The target is an aldolase from Alphaproteobacteria, possibly just one domain of that protein.

Target sequence: MANMQDREKAFESKFALDEELKFKAEVRRNKLVGLWAAGLLGKADADAYAKEVVAADFEEAGHEDVVRKLRADFDAAGISQSDDDIRLKMLELLSEAVTQIQNG

The starting design was an 84-residue minibinder: SREELERELREKKELYERLKENYPFFVFQFRFADSKIKNTSDGDEREENEFLYDVFGKLIPKVLKSLPETAAEIAELERQLAAM

This is the structural model for those sequences.
């Protein structure tokens, strides 16, 4: 049964030779993640929040900038979401993002 | 401490390289989105490209500001380490 590490490796292998397509999938994934999180946070402008999430991935060196942003925002709002809850949702939405890019 | 400065320097160098790597993709995505907004007859495609246009349009000036600032921070950290 696949786990998060196996699913992440499958994504990287699938797009190893097409960095632009990988970039588009990750940007699309982060938009979907932002919309999902905006719903939980009760954001009046979900698109504006999704833009913040997409931008967050480019703002600091290192990994998991999106997980850190969402965790901080959820904690501030009193919403119970663990780092692993967020990671799992991001993997689910990465699969959706890949489907959207391949069908569009 | 020396360890703290070395960690900060490493982190700033990583950020600088990421900014340099991302900049051409931001410009490409921004220009492509602009073209799609102007030329598409599909409302969903226009809305998606308006989203991307706004995101990357705001990221480009941030990168242009951050590159020299990050370079200056790297130079300062290197000076501090050399003085220890």
């Amino acid at each position: 049964m696949a786990n998060m590490q196996d699913r992440e490796k499958a994504f990287e292998s699938k797009f190893a030779l097409d960095e632009e397509l990988k970039f588009k999938a990750e940007v699309r994934r982060n938009k979907l993640v932002g919309l999902w999180a905006a719903g939980l946070l009760g954001k009046a402008d979900a698109d504006a929040y999704a833009k913040e999430v997409v931008a967050a991935d480019f703002e600091e060196a290192g990994h998991e900038d999106v997980v850190r942003k969402l965790r901080a925002d959820f904690d501030a709002a009193g919403i119970s979401q663990s780092d692993d809850d967020i990671r799992l949702k991001m993997l689910e939405l990465l699969s959706e993002a890949v489907t959207q890019i391949q069908n569009g | 401490s020396r360890e703290e400065l070395e960690r900060e320097l490493r982190e700033k160098k990583e950020l600088y390289e990421r900014l340099k790597e991302n900049y051409p993709f931001f410009v490409f995505q921004f220009r492509f989105a602009d073209s799609k907004i102007k030329n598409t007859s599909d409302g969903d495609e226009r809305e998606e490209n308006e989203f991307l246009y706004d995101v990357f349009g705001k990221l480009i000036p941030k990168v242009l500001k951050s590159l020299p600032e990050t370079a200056a921070e790297i130079a300062e950290l290197e000076r501090q380490l050399a003085a220890m």

The target's site comprised helical residues from E20 to K31 and from D47 to F58, plus the E59–A61 loop. Initially, the binder's first helix laid F25, F26 and Q29 against target F23 and F58. Its second helix supplied hydrophobic contacts through F51, V55, F56 and L59, and salt bridges through E48 and D54.

All structures and binding effects described here came from computation rather than measurement. Substitutions refer to the binder, and each candidate was made from and compared with the incumbent, the best design so far.

## Candidate 1

L15V/F26R, both in the first helix, scored below the starting design. V15 sat more firmly against target E60, and R26 still met target F58, but binder F25 lost target F23. Trading an aromatic ring for a charge beside these phenylalanines may have been costly.

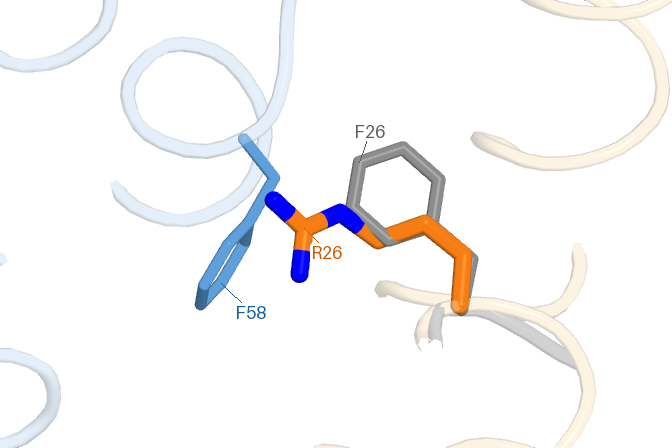
F26R beside target F58, with the old binder laid onto the new pose (old side chain gray, new orange, target blue). Each close-up shows one of several predicted models, with close polar atoms joined by dashes; the discussion ignores those that don't recur across predictions.

## Candidate 2

Y23H/F28R was predicted to strengthen binding and became the incumbent. Binder position 23 made no lasting contact before or after, and R28 gave up the phenylalanine's faint touch on target E20. The contacts did not explain this first-helix gain.

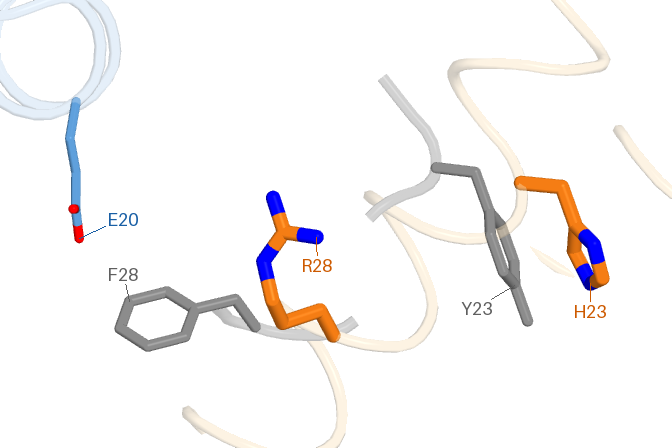
F28R and Y23H, with target E20.

## Candidate 3

D54E/L59S, in the second helix, was computed to be strongly unfavorable. E54 preserved the salt bridge to target K51, but S59 only grazed target F58, against which leucine had rested. A small polar group probably covered that ring poorly, despite new contacts from binder R18 and V55.

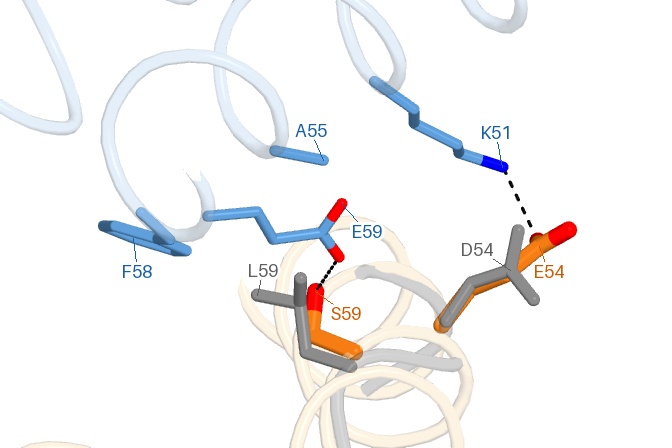
D54E and L59S, with target K51, A55, F58 and E59.

## Candidate 4

R18M/F25M scored above the incumbent and replaced it. In the first helix, M18 exchanged a hydrogen bond to target E60's backbone for packing against E60 and F58. M25 kept target F23 and traded F58 for E20. Binder F56 also left F58, but F26 gained target F23, while binder R28 formed a salt bridge and Q29 a hydrogen bond to target E20. Flexible methionines may have let the helix settle better.

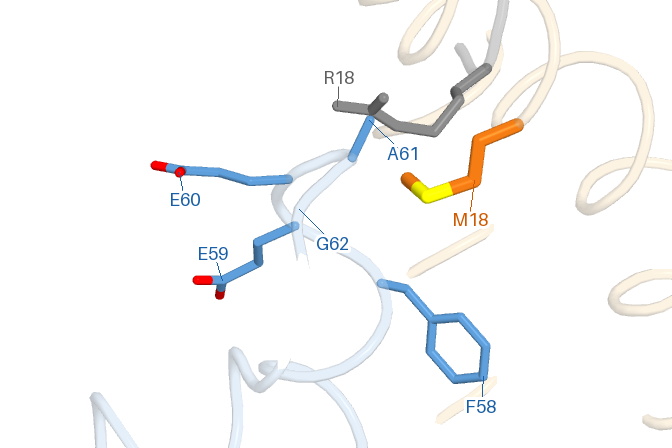
R18M near target F58 and E59–G62.

## Candidate 5

E11A/F56R was predicted to be very harmful. No reliable pose emerged, so new contacts could not be read. E11 in the first helix had only brushed target A61, whereas F56 in the second had lain against target F23 and V27. Putting a charge on that nonpolar patch was the likelier problem.

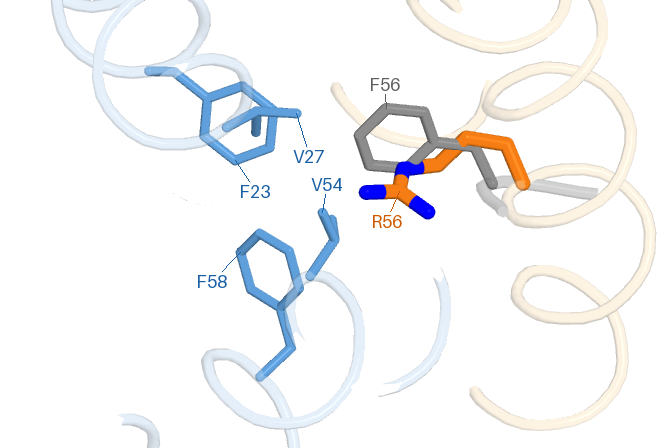
F56R laid onto the earlier pose, with target F23, V27, V54 and F58.

## Candidate 6

L15R/F51D scored far below the incumbent. The second helix's F51 had nestled among target K31, A50, K51 and V54. Aspartate kept only K51, gaining a salt bridge but approaching the like charge of target D47. R15 swapped packing against target E60 and A61 for a hydrogen bond to E59's backbone. These polar bonds apparently could not repay the lost packing.

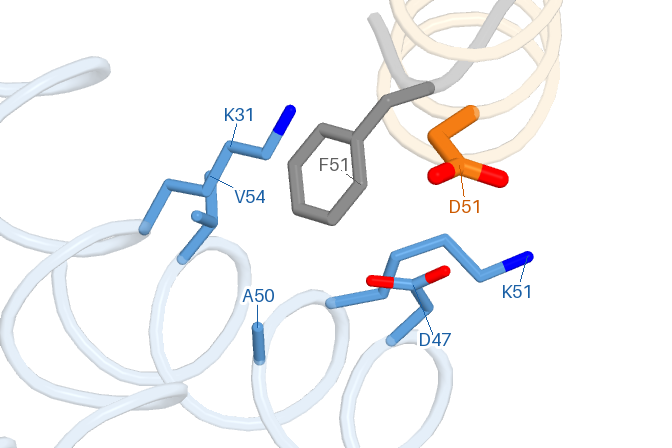
F51D among target K31, D47, A50, K51 and V54.

## Candidate 7

With L15I/F56Y, the binder was predicted to bind far more weakly, and its placement became uncertain. L15 had rested on target E60 and A61, and F56 on target F23 and V27. Tyrosine's hydroxyl may have suited that nonpolar patch poorly, though isoleucine's different branching could also have mattered.

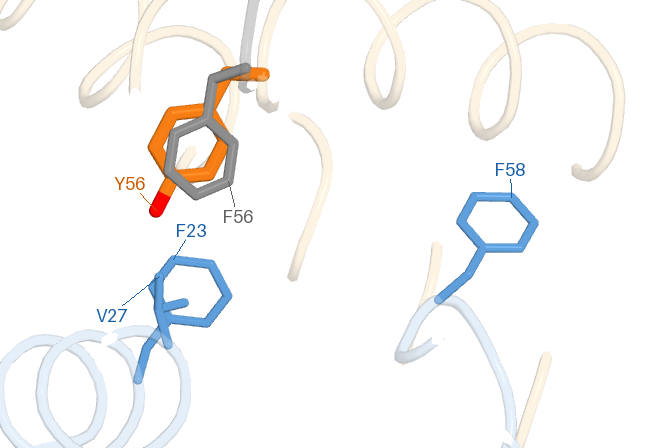
F56Y beside target F23, V27 and F58.

## Candidate 8

E11Q/E48G was computed to be unfavorable. Q11 skimmed target A61 just as glutamate had. In the second helix, glycine removed the salt bridges to target R28 and K31, and binder L59 slipped off target A55. Lost charge pairing was the likely cost, perhaps compounded by glycine's tendency to destabilize helices.

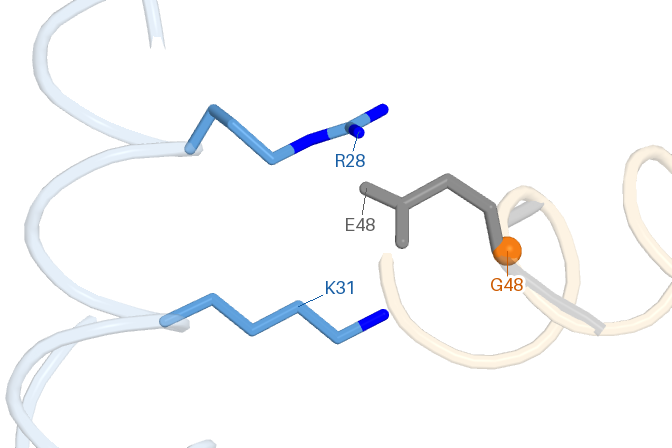
E48G opposite target R28 and K31.

## Candidate 9

F51Y/L52F was predicted to weaken binding greatly and yielded no trustworthy pose. Both substitutions enlarged second-helix residues: F51 had occupied the pocket lined by target K31, A50, K51 and V54, while L52 had just reached target V27. Either the hydroxyl or the extra ring may have caused crowding.

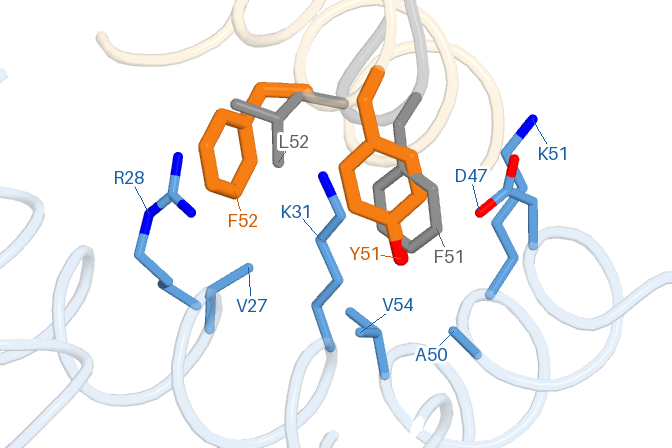
F51Y and L52F, with target V27, R28, K31, D47, A50, K51 and V54.

## Candidate 10

M18R/R28F scored about level with the incumbent, which stayed. R18 left target F58 and hydrogen-bonded to the backbone of target E60 and A61. F28 leaned on target E20 in place of the salt bridge, while binder M25 and Q29 lost E20. Since both substitutions restored starting residues, the earlier gains may have owed more to Y23H and F25M, unless the two reversions offset each other.

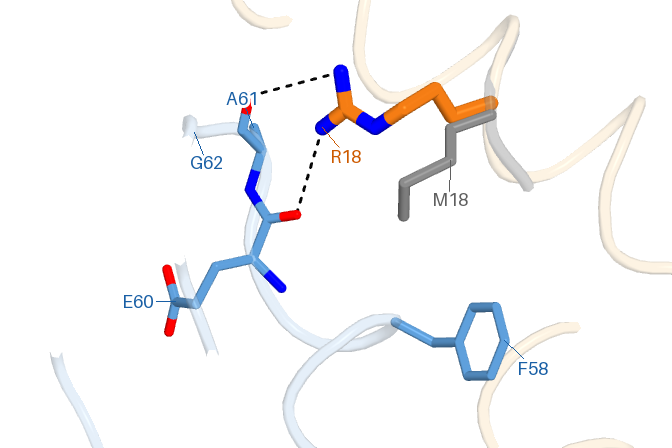
M18R near target F58, E60, A61 and G62.

## Candidate 11

N22D/L59F scored far below the incumbent. In the first helix, D22 lost asparagine's marginal contact with target F58. F59 retained F58 but shifted from target A55 to E59, and binder E48 no longer lay against target R28. With serine also faring poorly, position 59 seemed to need leucine's size and shape, although neither substitution was tested alone.

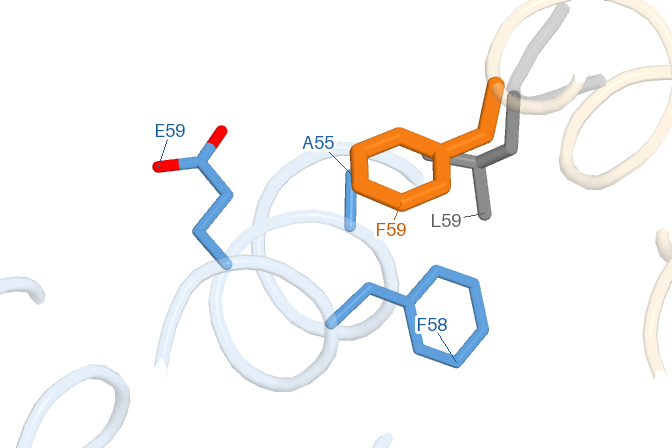
L59F beside target A55, F58 and E59.

## Candidate 12

E14K/F51L was computed to be highly unfavorable, leaving the pose unresolved. E14, in the first helix, had scarcely met target A61. Leucine kept position 51 hydrophobic but probably could not fill the space between target K31, A50, K51 and V54 as the flat ring had.

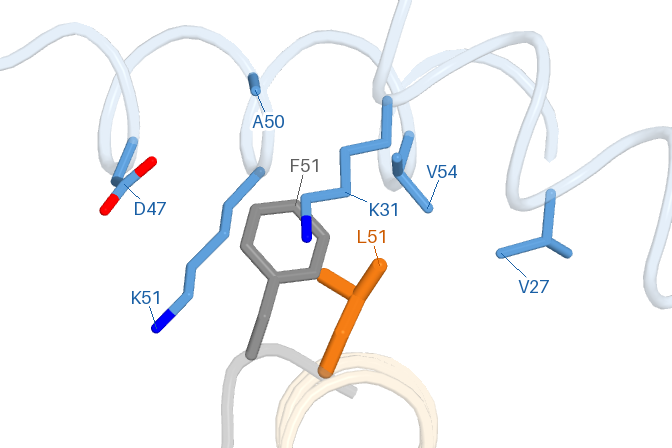
F51L among target V27, K31, D47, A50, K51 and V54.

## Candidate 13

E14R/F51H was predicted to bind much more weakly, again without a dependable pose. Histidine offered the same pocket a ring, but a smaller, more polar one. The pattern at position 51 suggested a need for phenylalanine itself, although this candidate and the previous one also reversed the charge at position 14.

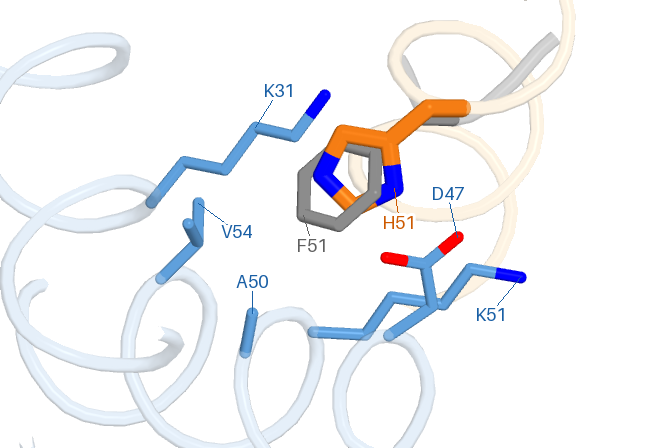
F51H laid onto the earlier pose, with target K31, D47, A50, K51 and V54.

## Candidate 14

M25F/D54W was predicted to weaken binding sharply. F25 kept methionine's partners, target E20 and F23. W54 lost the salt bridge to target K51 and spread across K51, V54 and F58. The pose shifted, perhaps to accommodate tryptophan's bulk: binder F51 and V55 gained contacts, but L15, F26 and Q29 lost target E60, F58 and F23, respectively.

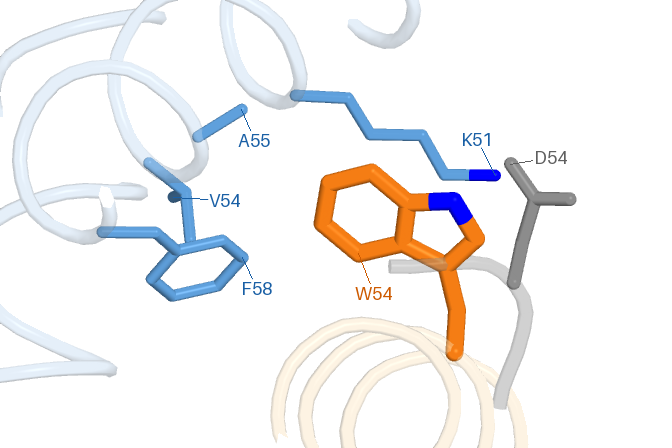
D54W beside target K51, V54, A55 and F58.

## Candidate 15

F32L/S66D was predicted to be helpful and became the incumbent. In the first helix, position 32 moved its glancing contact from target K24 to E20, and binder R28 now also lay against E20. Position 66, in the second helix, had no persistent partner either way. The smaller leucine may have made room for R28, but the contacts explained little.

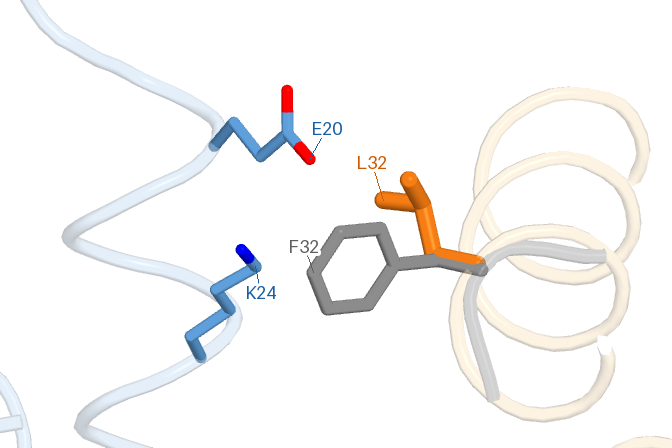
F32L near target E20 and K24.

## Candidate 16

M18N/N22I scored far below the incumbent. I22 gained packing against target F23 and F58, but N18 lost methionine's hold on target F58 and E60, and binder M25 lost target E20. Asparagine was probably too short to reach a region that both methionine and arginine had contacted.

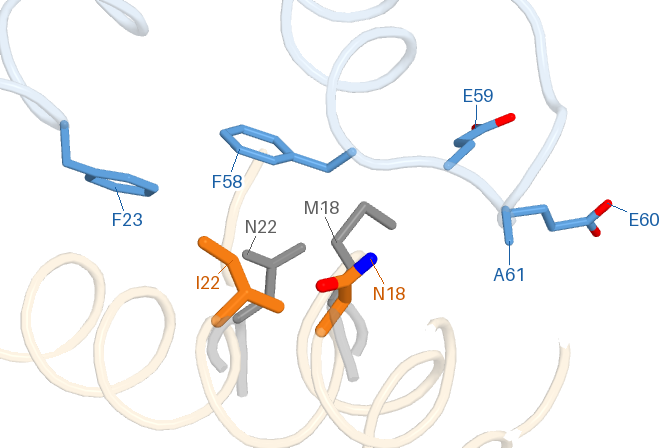
M18N and N22I, with target F23, F58, E59, E60 and A61.

## What the predictions favored

Candidate 15 was the best overall, carrying R18M/Y23H/F25M/F28R/F32L/S66D. It scored far above the starting design, with a confidently predicted interface.

Final sequence: SREELERELREKKELYEMLKENHPMFVRQFRLADSKIKNTSDGDEREENEFLYDVFGKLIPKVLKDLPETAAEIAELERQLAAM

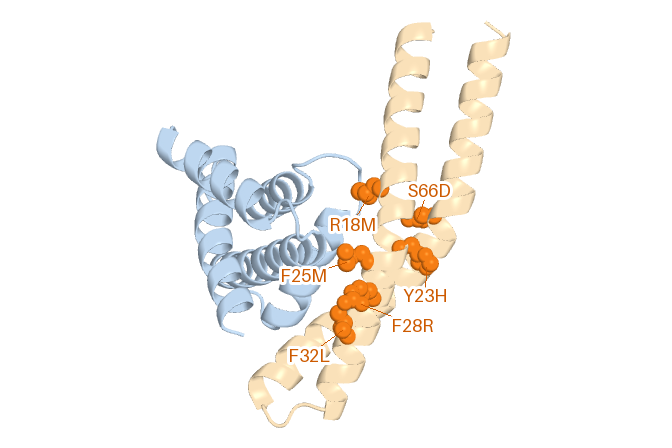
The final complex, with the target pale blue, the binder pale orange and side chains that differ from the start as orange spheres.

Because substitutions came in pairs, each position's role remained an inference. In the second helix, the predictions favored phenylalanine at 51 for the pocket of target K31, A50, K51 and V54, phenylalanine at 56 for target F23 and V27, and leucine at 59 for target A55 and F58. Binder V55 added packing against target K51 and V54. Acidic side chains complemented this core, with binder E48 facing target R28 and K31, and binder D54 facing target K51.

In the first helix, the predictions favored a long side chain at 18 reaching the target's E60 loop, and hydrophobic M25 and F26 over target F23, with F26 also covering F58. Binder R28 and Q29 paired with target E20, though those bonds appeared dispensable.

The changes to avoid were charge, polarity or altered size at binder positions 51, 56 and 59, loss of the acid at 48, bulk at 54 and a short polar residue at 18.